The site on this Novosphingobium MarR family transcriptional regulator poses a mixed chemical problem: hydrophobic side chains from several helices and a loop lie beside charged residues and backbone that need water or hydrogen-bond partners. The binder is a nanobody, and both chains are numbered sequentially, not by an antibody scheme. All structures and outcomes here are computed, not measured, and real binding may differ.

Target: MIELASTMALASLAQGADQRCEASLIWVATAELNMRQQLAALFANVDLHCDPTFDILLEVYVGLRSGKLRTPGAIANTTGVPGSSITRWIKFLERRGFLQRHKDEIDGRRIFLTLTADAHALVEQALATIASSRPPAEAAQTPTPSLFFSR

Starting nanobody: DVQLVESGGGLVHPGGSLRLSCAASGRTDDIVTVGWFRQAPGKDREFVAAILLLFGFTYYADSVQGRFTISRDNDKNSVYLQMNSLKPEDTAVYYCAASLKFSDPRLAEKYDYWGRGTQVTVSS

A model of the two together, with the target as the first chain:
Amino acid sequence: MIELASTMALASLAQGADQRCEASLIWVATAELNMRQQLAALFANVDLHCDPTFDILLEVYVGLRSGKLRTPGAIANTTGVPGSSITRWIKFLERRGFLQRHKDEIDGRRIFLTLTADAHALVEQALATIASSRPPAEAAQTPTPSLFFSR
Amino acid sequence: DVQLVESGGGLVHPGGSLRLSCAASGRTDDIVTVGWFRQAPGKDREFVAAILLLFGFTYYADSVQGRFTISRDNDKNSVYLQMNSLKPEDTAVYYCAASLKFSDPRLAEKYDYWGRGTQVTVSS
């Protein structure tokens, strides 16, 4: 069993790699959000405006992948975008085909956000690109070829 | 509505370079994606490159990756396709296209507005 299970586990690295790849993208998205929040805080005192659209897409993505769907209020809280502005940015992204609003079936007053299928693919492509631009030592640890990176 | 006009086509020797321009007018603030497609005689129209204007993400067909570069100009009403290391198989009519909603930028049917095309010929 161990020998056969090991062989099947190694041979099915594509399936395990898909799951690890998805978990890796969630961690990449979370790290990217952290970095962008820190940069926004650094620039808050010099009146530079950061476009929050990619931050919003990342928050919605992380919510989808973690099973904790985001509301506009939650996104306003985590991104630091004022609540009065967050609705305008969400409508802007919805109109352009990046996300959709849904009413919560249990609480009809609550609205949650999903990415369109095409935007979901875009975000994952962007996260993979971000991951591949990491320092060479991390890139040198890419190791089992292509199993983690198939499109 | 959106109007698109391509320019910059012409005849060039293999290994040469051309820069195509796509000038947009009308509802240009509503454009989400601009793409370049090409059609050789007797063939179907094929994807070449696209740029998502909001985030600056770019997409390339495998056959042109590393040789072609899509970019936007400073006033954001024009998109360029810089074509380097041109080959005879790049010979085609090149079309600019635009979409007002994001979708898979490689799919021609997702674009609502099209230019008339500009001829590129790569020949000795």

Each variant is compared with the parent sequence, the best design up to that point, which is initially the starting nanobody.

## Binder positions 52 and 100

With lysine in place of Leu52 (CDR2) and phenylalanine in place of Leu100 (CDR3), predicted binding seems far weaker than the parent's. Leu52 normally rests against target Phe98 and Leu122, while Leu100 only grazes the target. No reliable pose emerges, but a charge on that hydrophobic surface is the likelier culprit.

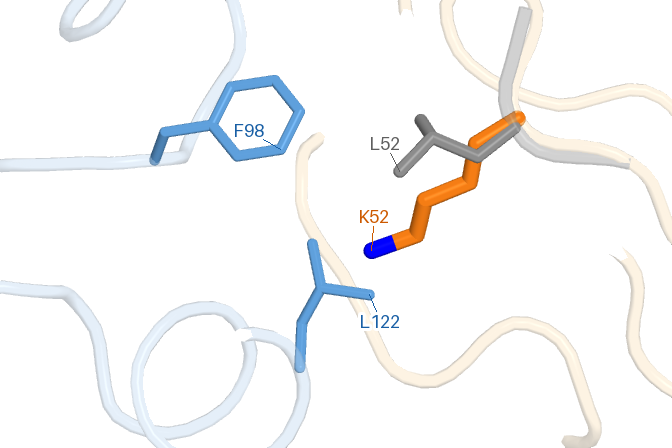
Lysine in place of Leu52, overlaid on the parent pose near target Phe98 and Leu122, with the old side chain gray, the new orange and target residues blue. Dashes in these pictures mark polar contacts in a single prediction; the text goes by what most predictions agree on, which may be fewer bonds.

## Binder positions 30 and 102

Arginine in place of Asp30 (CDR1) and serine in place of Phe102 (CDR3) bring a large decline in predicted affinity. Asp30 is peripheral, whereas Phe102 contacts target Phe98, Asp118, Ala119 and Leu122 and makes a backbone-to-backbone hydrogen bond with target Arg96. The variant cannot be placed with confidence, perhaps because small, polar serine cannot replace the ring.

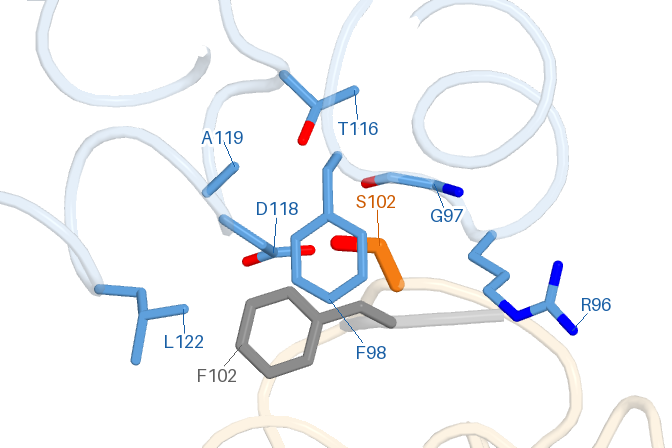
Serine in place of Phe102, overlaid on the parent pose near target Arg96, Phe98, Ala119 and Leu122.

## Binder positions 27 and 55

Serine in place of Arg27 (CDR1) and tyrosine in place of Phe55 (CDR2) yield a much looser predicted binder. Arg27 has no lasting contact, but Phe55 nestles among target Thr53, Phe54, Leu57 and Phe98. Tyrosine might bury its hydroxyl without a partner, though the pose is too uncertain to tell.

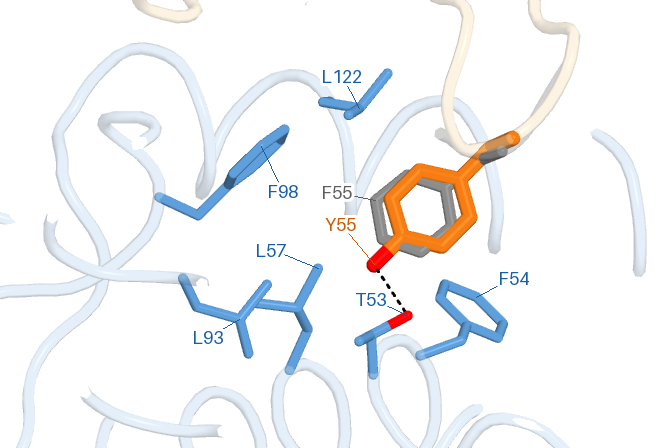
Tyrosine in place of Phe55, with target Thr53, Phe54, Leu57 and Phe98.

## Binder positions 57 and 59

The CDR2 variant with aspartate in place of Phe57 and phenylalanine in place of Tyr59 is expected to bind far less tightly. Phe57 covers target Phe54, Leu122 and Ala126, while Tyr59 brushes target Leu122 and Gln125. No convincing pose remains, plausibly because a carboxylate is costly to strip of water against nonpolar residues.

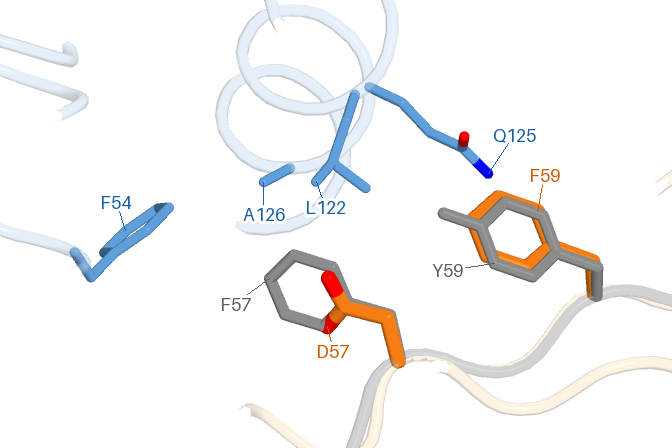
Aspartate in place of Phe57 and phenylalanine in place of Tyr59, overlaid on the parent pose near target Phe54, Leu122, Gln125 and Ala126.

## Binder positions 57 and 103

For tyrosine in place of Phe57 and arginine in place of Ser103 (CDR3), computed binding seems weaker. Tyrosine keeps target Leu122 but loses Phe54 and Ala126, suggesting that its hydroxyl is hard to accommodate. Arginine, like serine, only skims target Asp118, so the opposite charges produce no salt bridge.

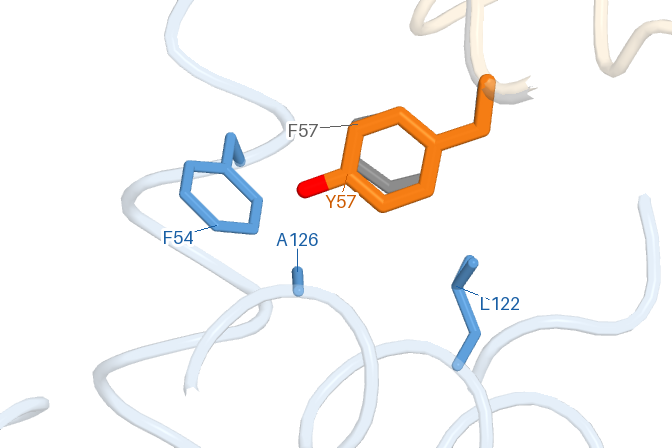
Tyrosine in place of Phe57, with target Phe54, Leu122 and Ala126.

## Binder positions 30 and 102 again

Tyrosine in place of Asp30 and isoleucine in place of Phe102 cause a steep fall in predicted affinity. The pose becomes unreliable. Isoleucine is hydrophobic but branched, so if position 102 is responsible, its contact with target Phe98 and Leu122 depends on shape too.

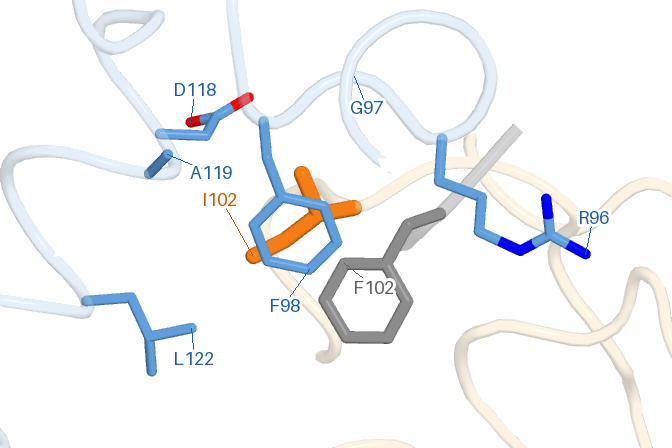
Isoleucine in place of Phe102, with target Arg96, Phe98, Ala119 and Leu122.

## Binder positions 27 and 54

Proline in place of Arg27 and methionine in place of Leu54 (CDR2) yield a binder predicted to be about equivalent to the parent. Position 27 stays clear of the target. Flexible methionine keeps leucine's contacts with target Phe92 and Phe98 and adds Thr53 and Leu93, without evident benefit. Neither substitution is kept here.

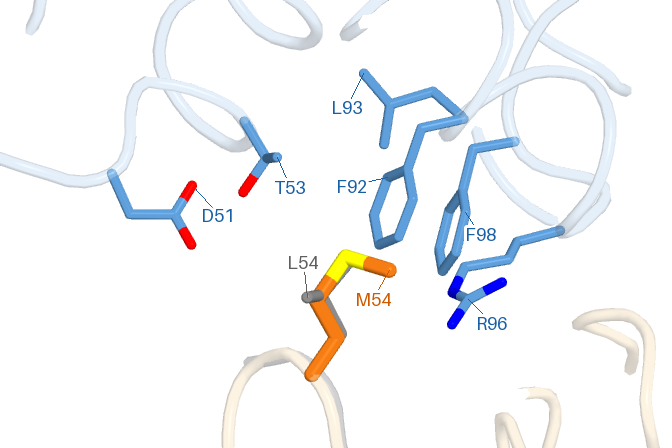
Methionine in place of Leu54, with target Thr53, Phe92, Leu93 and Phe98.

## Binder positions 32 and 104

With lysine in place of both Val32 (CDR1) and Asp104 (CDR3), the nanobody is expected to bind much less tightly. Val32 lies against target Arg96 and Phe98, while Asp104 is at the fringe near target Asp118. The pose is unresolved, but lysine at 32 would put like charge beside that arginine.

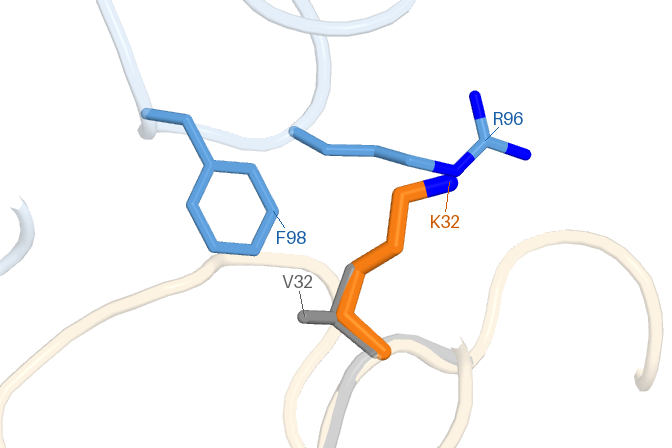
Lysine in place of Val32, overlaid on the parent pose near target Arg96 and Phe98.

## Binder positions 30 and 55

Modelled binding seems far weaker with tyrosine in place of Asp30 and serine in place of Phe55. There is no dependable pose. Serine would leave the space among target Phe54, Leu57 and Phe98 largely empty, although Tyr30, now in two poor variants, could share the blame.

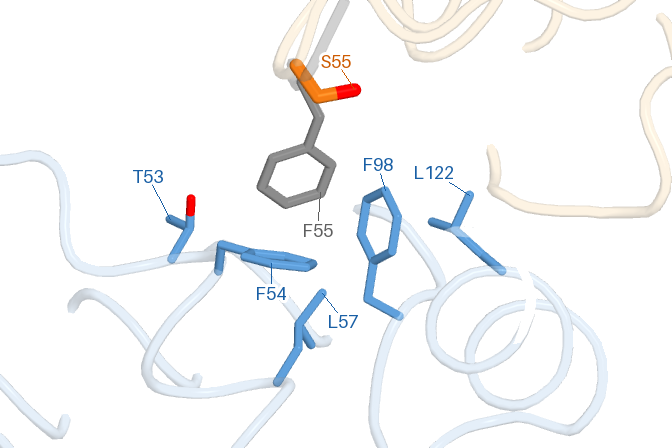
Serine in place of Phe55, overlaid on the parent pose near target Thr53, Phe54, Leu57 and Phe98.

## Binder positions 57 and 102

Leucine in place of Phe57 and tryptophan in place of Phe102 bring a large drop in computed affinity. Both rings that meet target Leu122 change at once, and no trustworthy pose results. Leucine may cover too little, or tryptophan may be too bulky beside target Ala119.

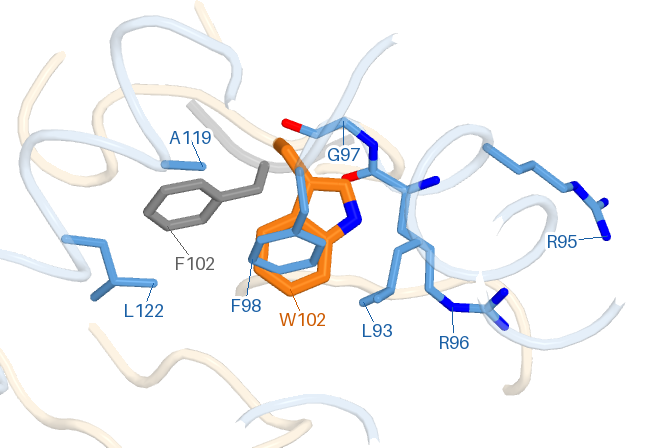
Tryptophan in place of Phe102, overlaid on the parent pose near target Arg96, Phe98, Ala119 and Leu122.

## Binder positions 100 and 103

Tyrosine in place of Leu100 and histidine in place of Ser103 yield a looser predicted binder. Both CDR3 positions remain marginal, 100 near target Arg95 and Arg96, and 103 near target Asp118. Binder Asp29 loses its backbone hydrogen bond to target Arg96, hinting at an indirect disturbance of CDR1.

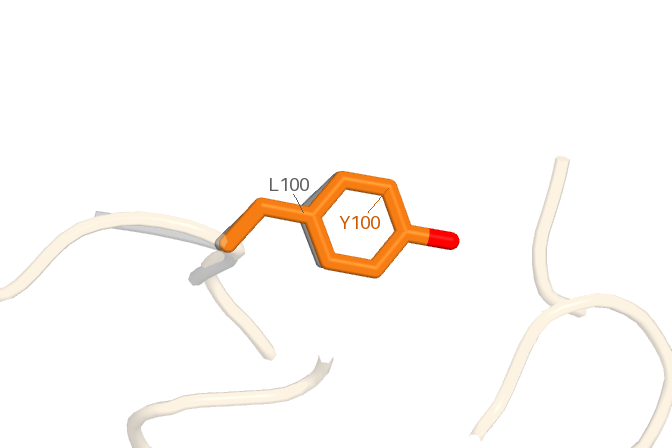
Tyrosine in place of Leu100, with no target residue close enough to draw.

## Binder positions 54 and 55

The variant with methionine in place of Leu54 and tryptophan in place of Phe55 is expected to bind more tightly. Tryptophan keeps all of phenylalanine's partners, reaches target Leu93 and Leu122, and hydrogen-bonds to target Thr53. Methionine also adds contact with that threonine.

Unlike tyrosine, an indole enlarges the nonpolar surface and carries its donor within the ring, which may suit this spot. Methionine's earlier neutral showing points toward tryptophan, though neither is tested alone. Both enter the parent sequence.

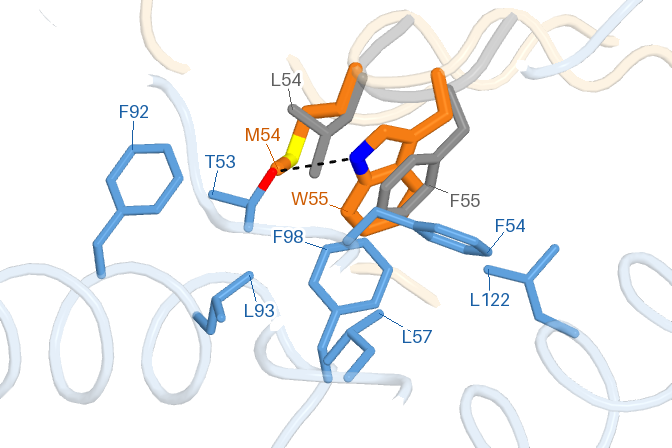
Tryptophan in place of Phe55 and methionine in place of Leu54, with the old binder overlaid on the new pose near target Thr53, Phe54, Leu57, Phe92 and Phe98.

## Binder positions 32 and 102

With isoleucine in place of Val32 and alanine in place of Phe102, predicted binding seems weaker than the new parent's. Isoleucine retains target Arg96 and Phe98. Alanine preserves the backbone bond to target Arg96, which needs no particular side chain, but loses target Asp118 and Leu122. The pose shifts, drawing binder Leu52 and Met54 off target Phe98, and new contacts elsewhere apparently fail to compensate.

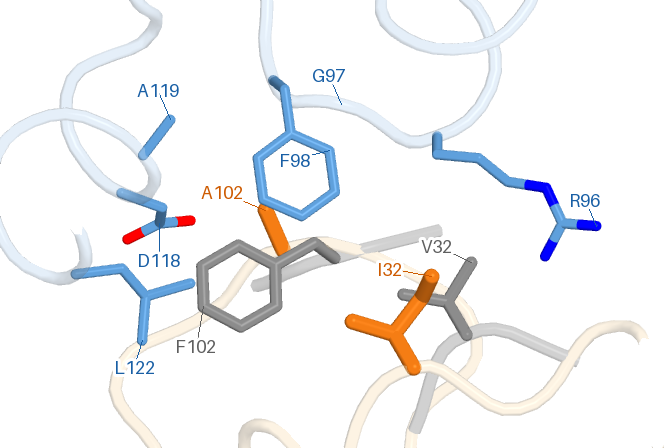
Alanine in place of Phe102 and isoleucine in place of Val32, with target Arg96, Phe98, Ala119 and Leu122.

## Binder positions 52 and 101

Valine in place of Leu52 and arginine in place of Lys101 (CDR3) improve predicted affinity. Lysine simply leans on target Arg96, whereas arginine lies against target Gly97 and hydrogen-bonds to the backbone of target Glu94 and Arg95. A guanidinium's several donors suit the exposed carbonyls at a helix end.

Binder Asp104 also gains a backbone hydrogen bond to target Asp118. The shorter valine gives up target Leu122 and only grazes Phe98, so arginine is the likelier source of the gain. Both substitutions are carried forward.

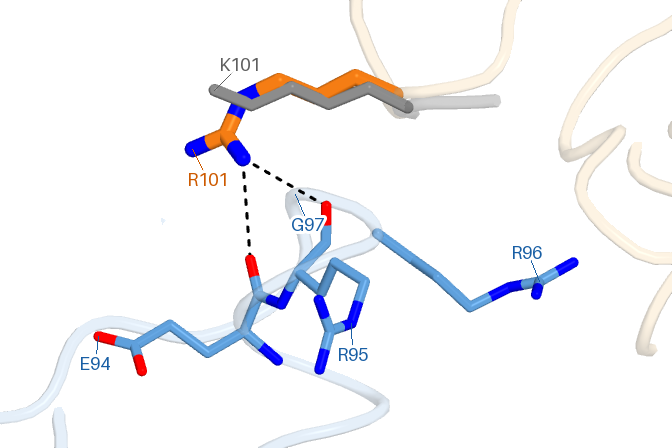
Arginine in place of Lys101, with target Glu94, Arg95, Arg96 and Gly97.

## Binder positions 59 and 103

Histidine in place of Tyr59 and aspartate in place of Ser103 yield a looser binder in the prediction. Histidine stays as marginal as tyrosine beside target Leu122 and Gln125. Aspartate brings negative charge close to target Asp118, a plausible repulsion, though charge cannot explain the other setbacks involving 103.

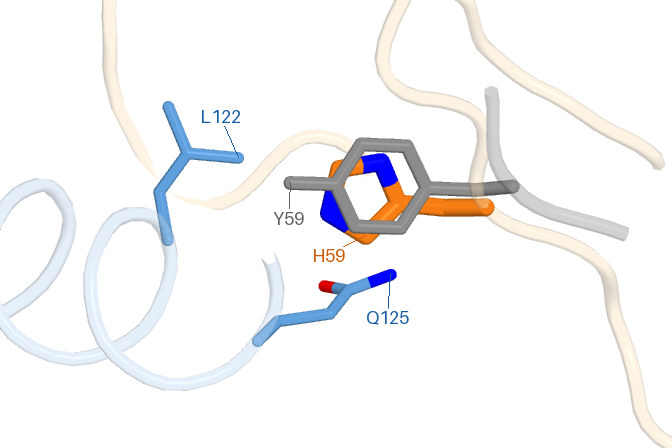
Histidine in place of Tyr59, with target Leu122 and Gln125.

## Binder positions 57 and 59 again

With isoleucine in place of Phe57 and aspartate in place of Tyr59, the nanobody is expected to bind less tightly. The pose moves, bringing both positions toward the target's N-terminus around Leu4. Isoleucine holds target Leu122 but loses Phe54 and Ala126, again suggesting that phenylalanine spans this patch best.

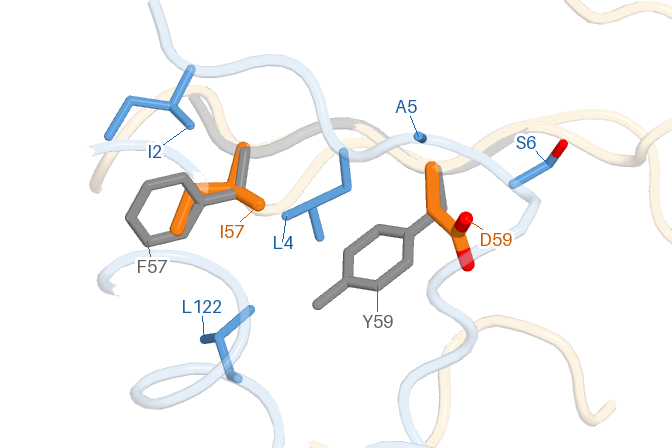
Isoleucine in place of Phe57 and aspartate in place of Tyr59, with the old binder overlaid on the new pose near target Leu4, Ala5, Ser6 and Leu122.

## Binder positions 58 and 99

For proline in place of Thr58 (CDR2) and alanine in place of Ser99 (CDR3), computed binding seems about level with the parent's. Neither position engages the target steadily, before or after. Binder Phe57 trades target Phe54 for Gln125 at no apparent net cost, and the parent stays.

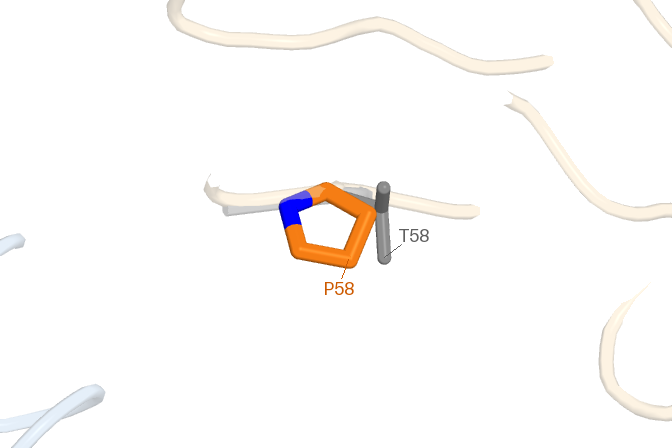
Proline in place of Thr58, with no target residue close enough to draw.

## Binder positions 58 and 104

Proline in place of Thr58 and asparagine in place of Asp104 leave predicted affinity essentially unchanged. Proline remains out of contact, and asparagine keeps the backbone hydrogen bond to target Asp118, so the negative charge at 104 looks dispensable. Neither is adopted.

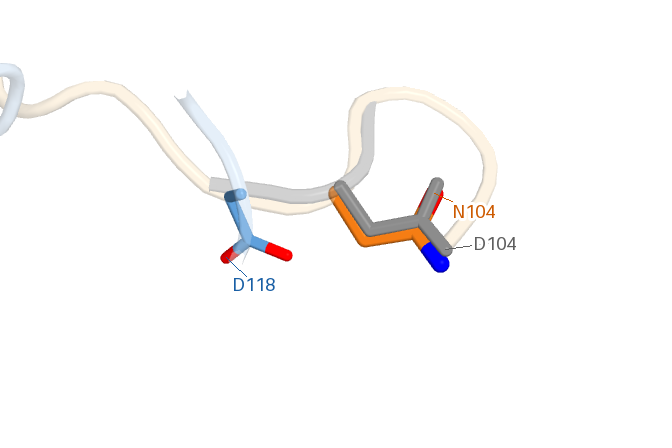
Asparagine in place of Asp104, with target Asp118.

## The resulting design

The best design carries Val52, Met54, Trp55 and Arg101. It is predicted to bind far better than the start, with moderate confidence in the modelled interface.

Final nanobody: DVQLVESGGGLVHPGGSLRLSCAASGRTDDIVTVGWFRQAPGKDREFVAAIVLMWGFTYYADSVQGRFTISRDNDKNSVYLQMNSLKPEDTAVYYCAASLRFSDPRLAEKYDYWGRGTQVTVSS

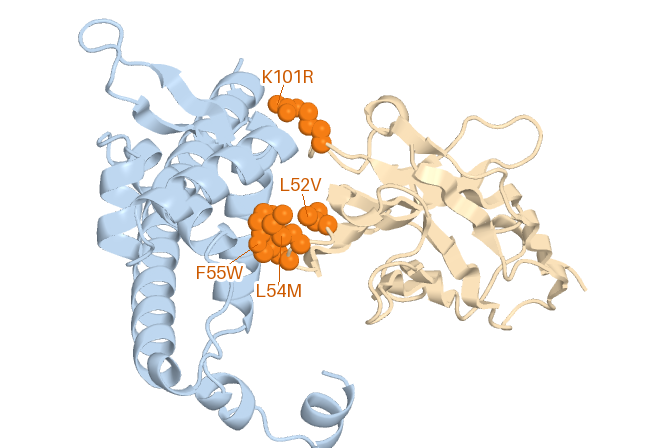
The whole final complex, with the target pale blue, the binder pale orange and side chains differing from the start as orange spheres.

## What the target wants

Since substitutions come in pairs, individual preferences are inferences. The predictions favor three binder aromatics: tryptophan at 55 among target Phe54, Leu57, Leu93 and Phe98, hydrogen-bonded to Thr53; phenylalanine at 57 over target Phe54, Leu122 and Ala126; and phenylalanine at 102 against target Phe98, Ala119 and Leu122. Nonpolar side chains at binder 32, 52 and 54 border them.

At the polar edge, they favor arginine at binder 101 reaching the backbone of target Glu94 and Arg95. Backbone hydrogen bonds link binder 29, 31 and 102 to target Arg96, and binder 104 to target Asp118.

They disfavor charge at binder 32, 52 or 57, tyrosine or serine at 55, and every tested replacement of Phe57, Phe102 or Ser103.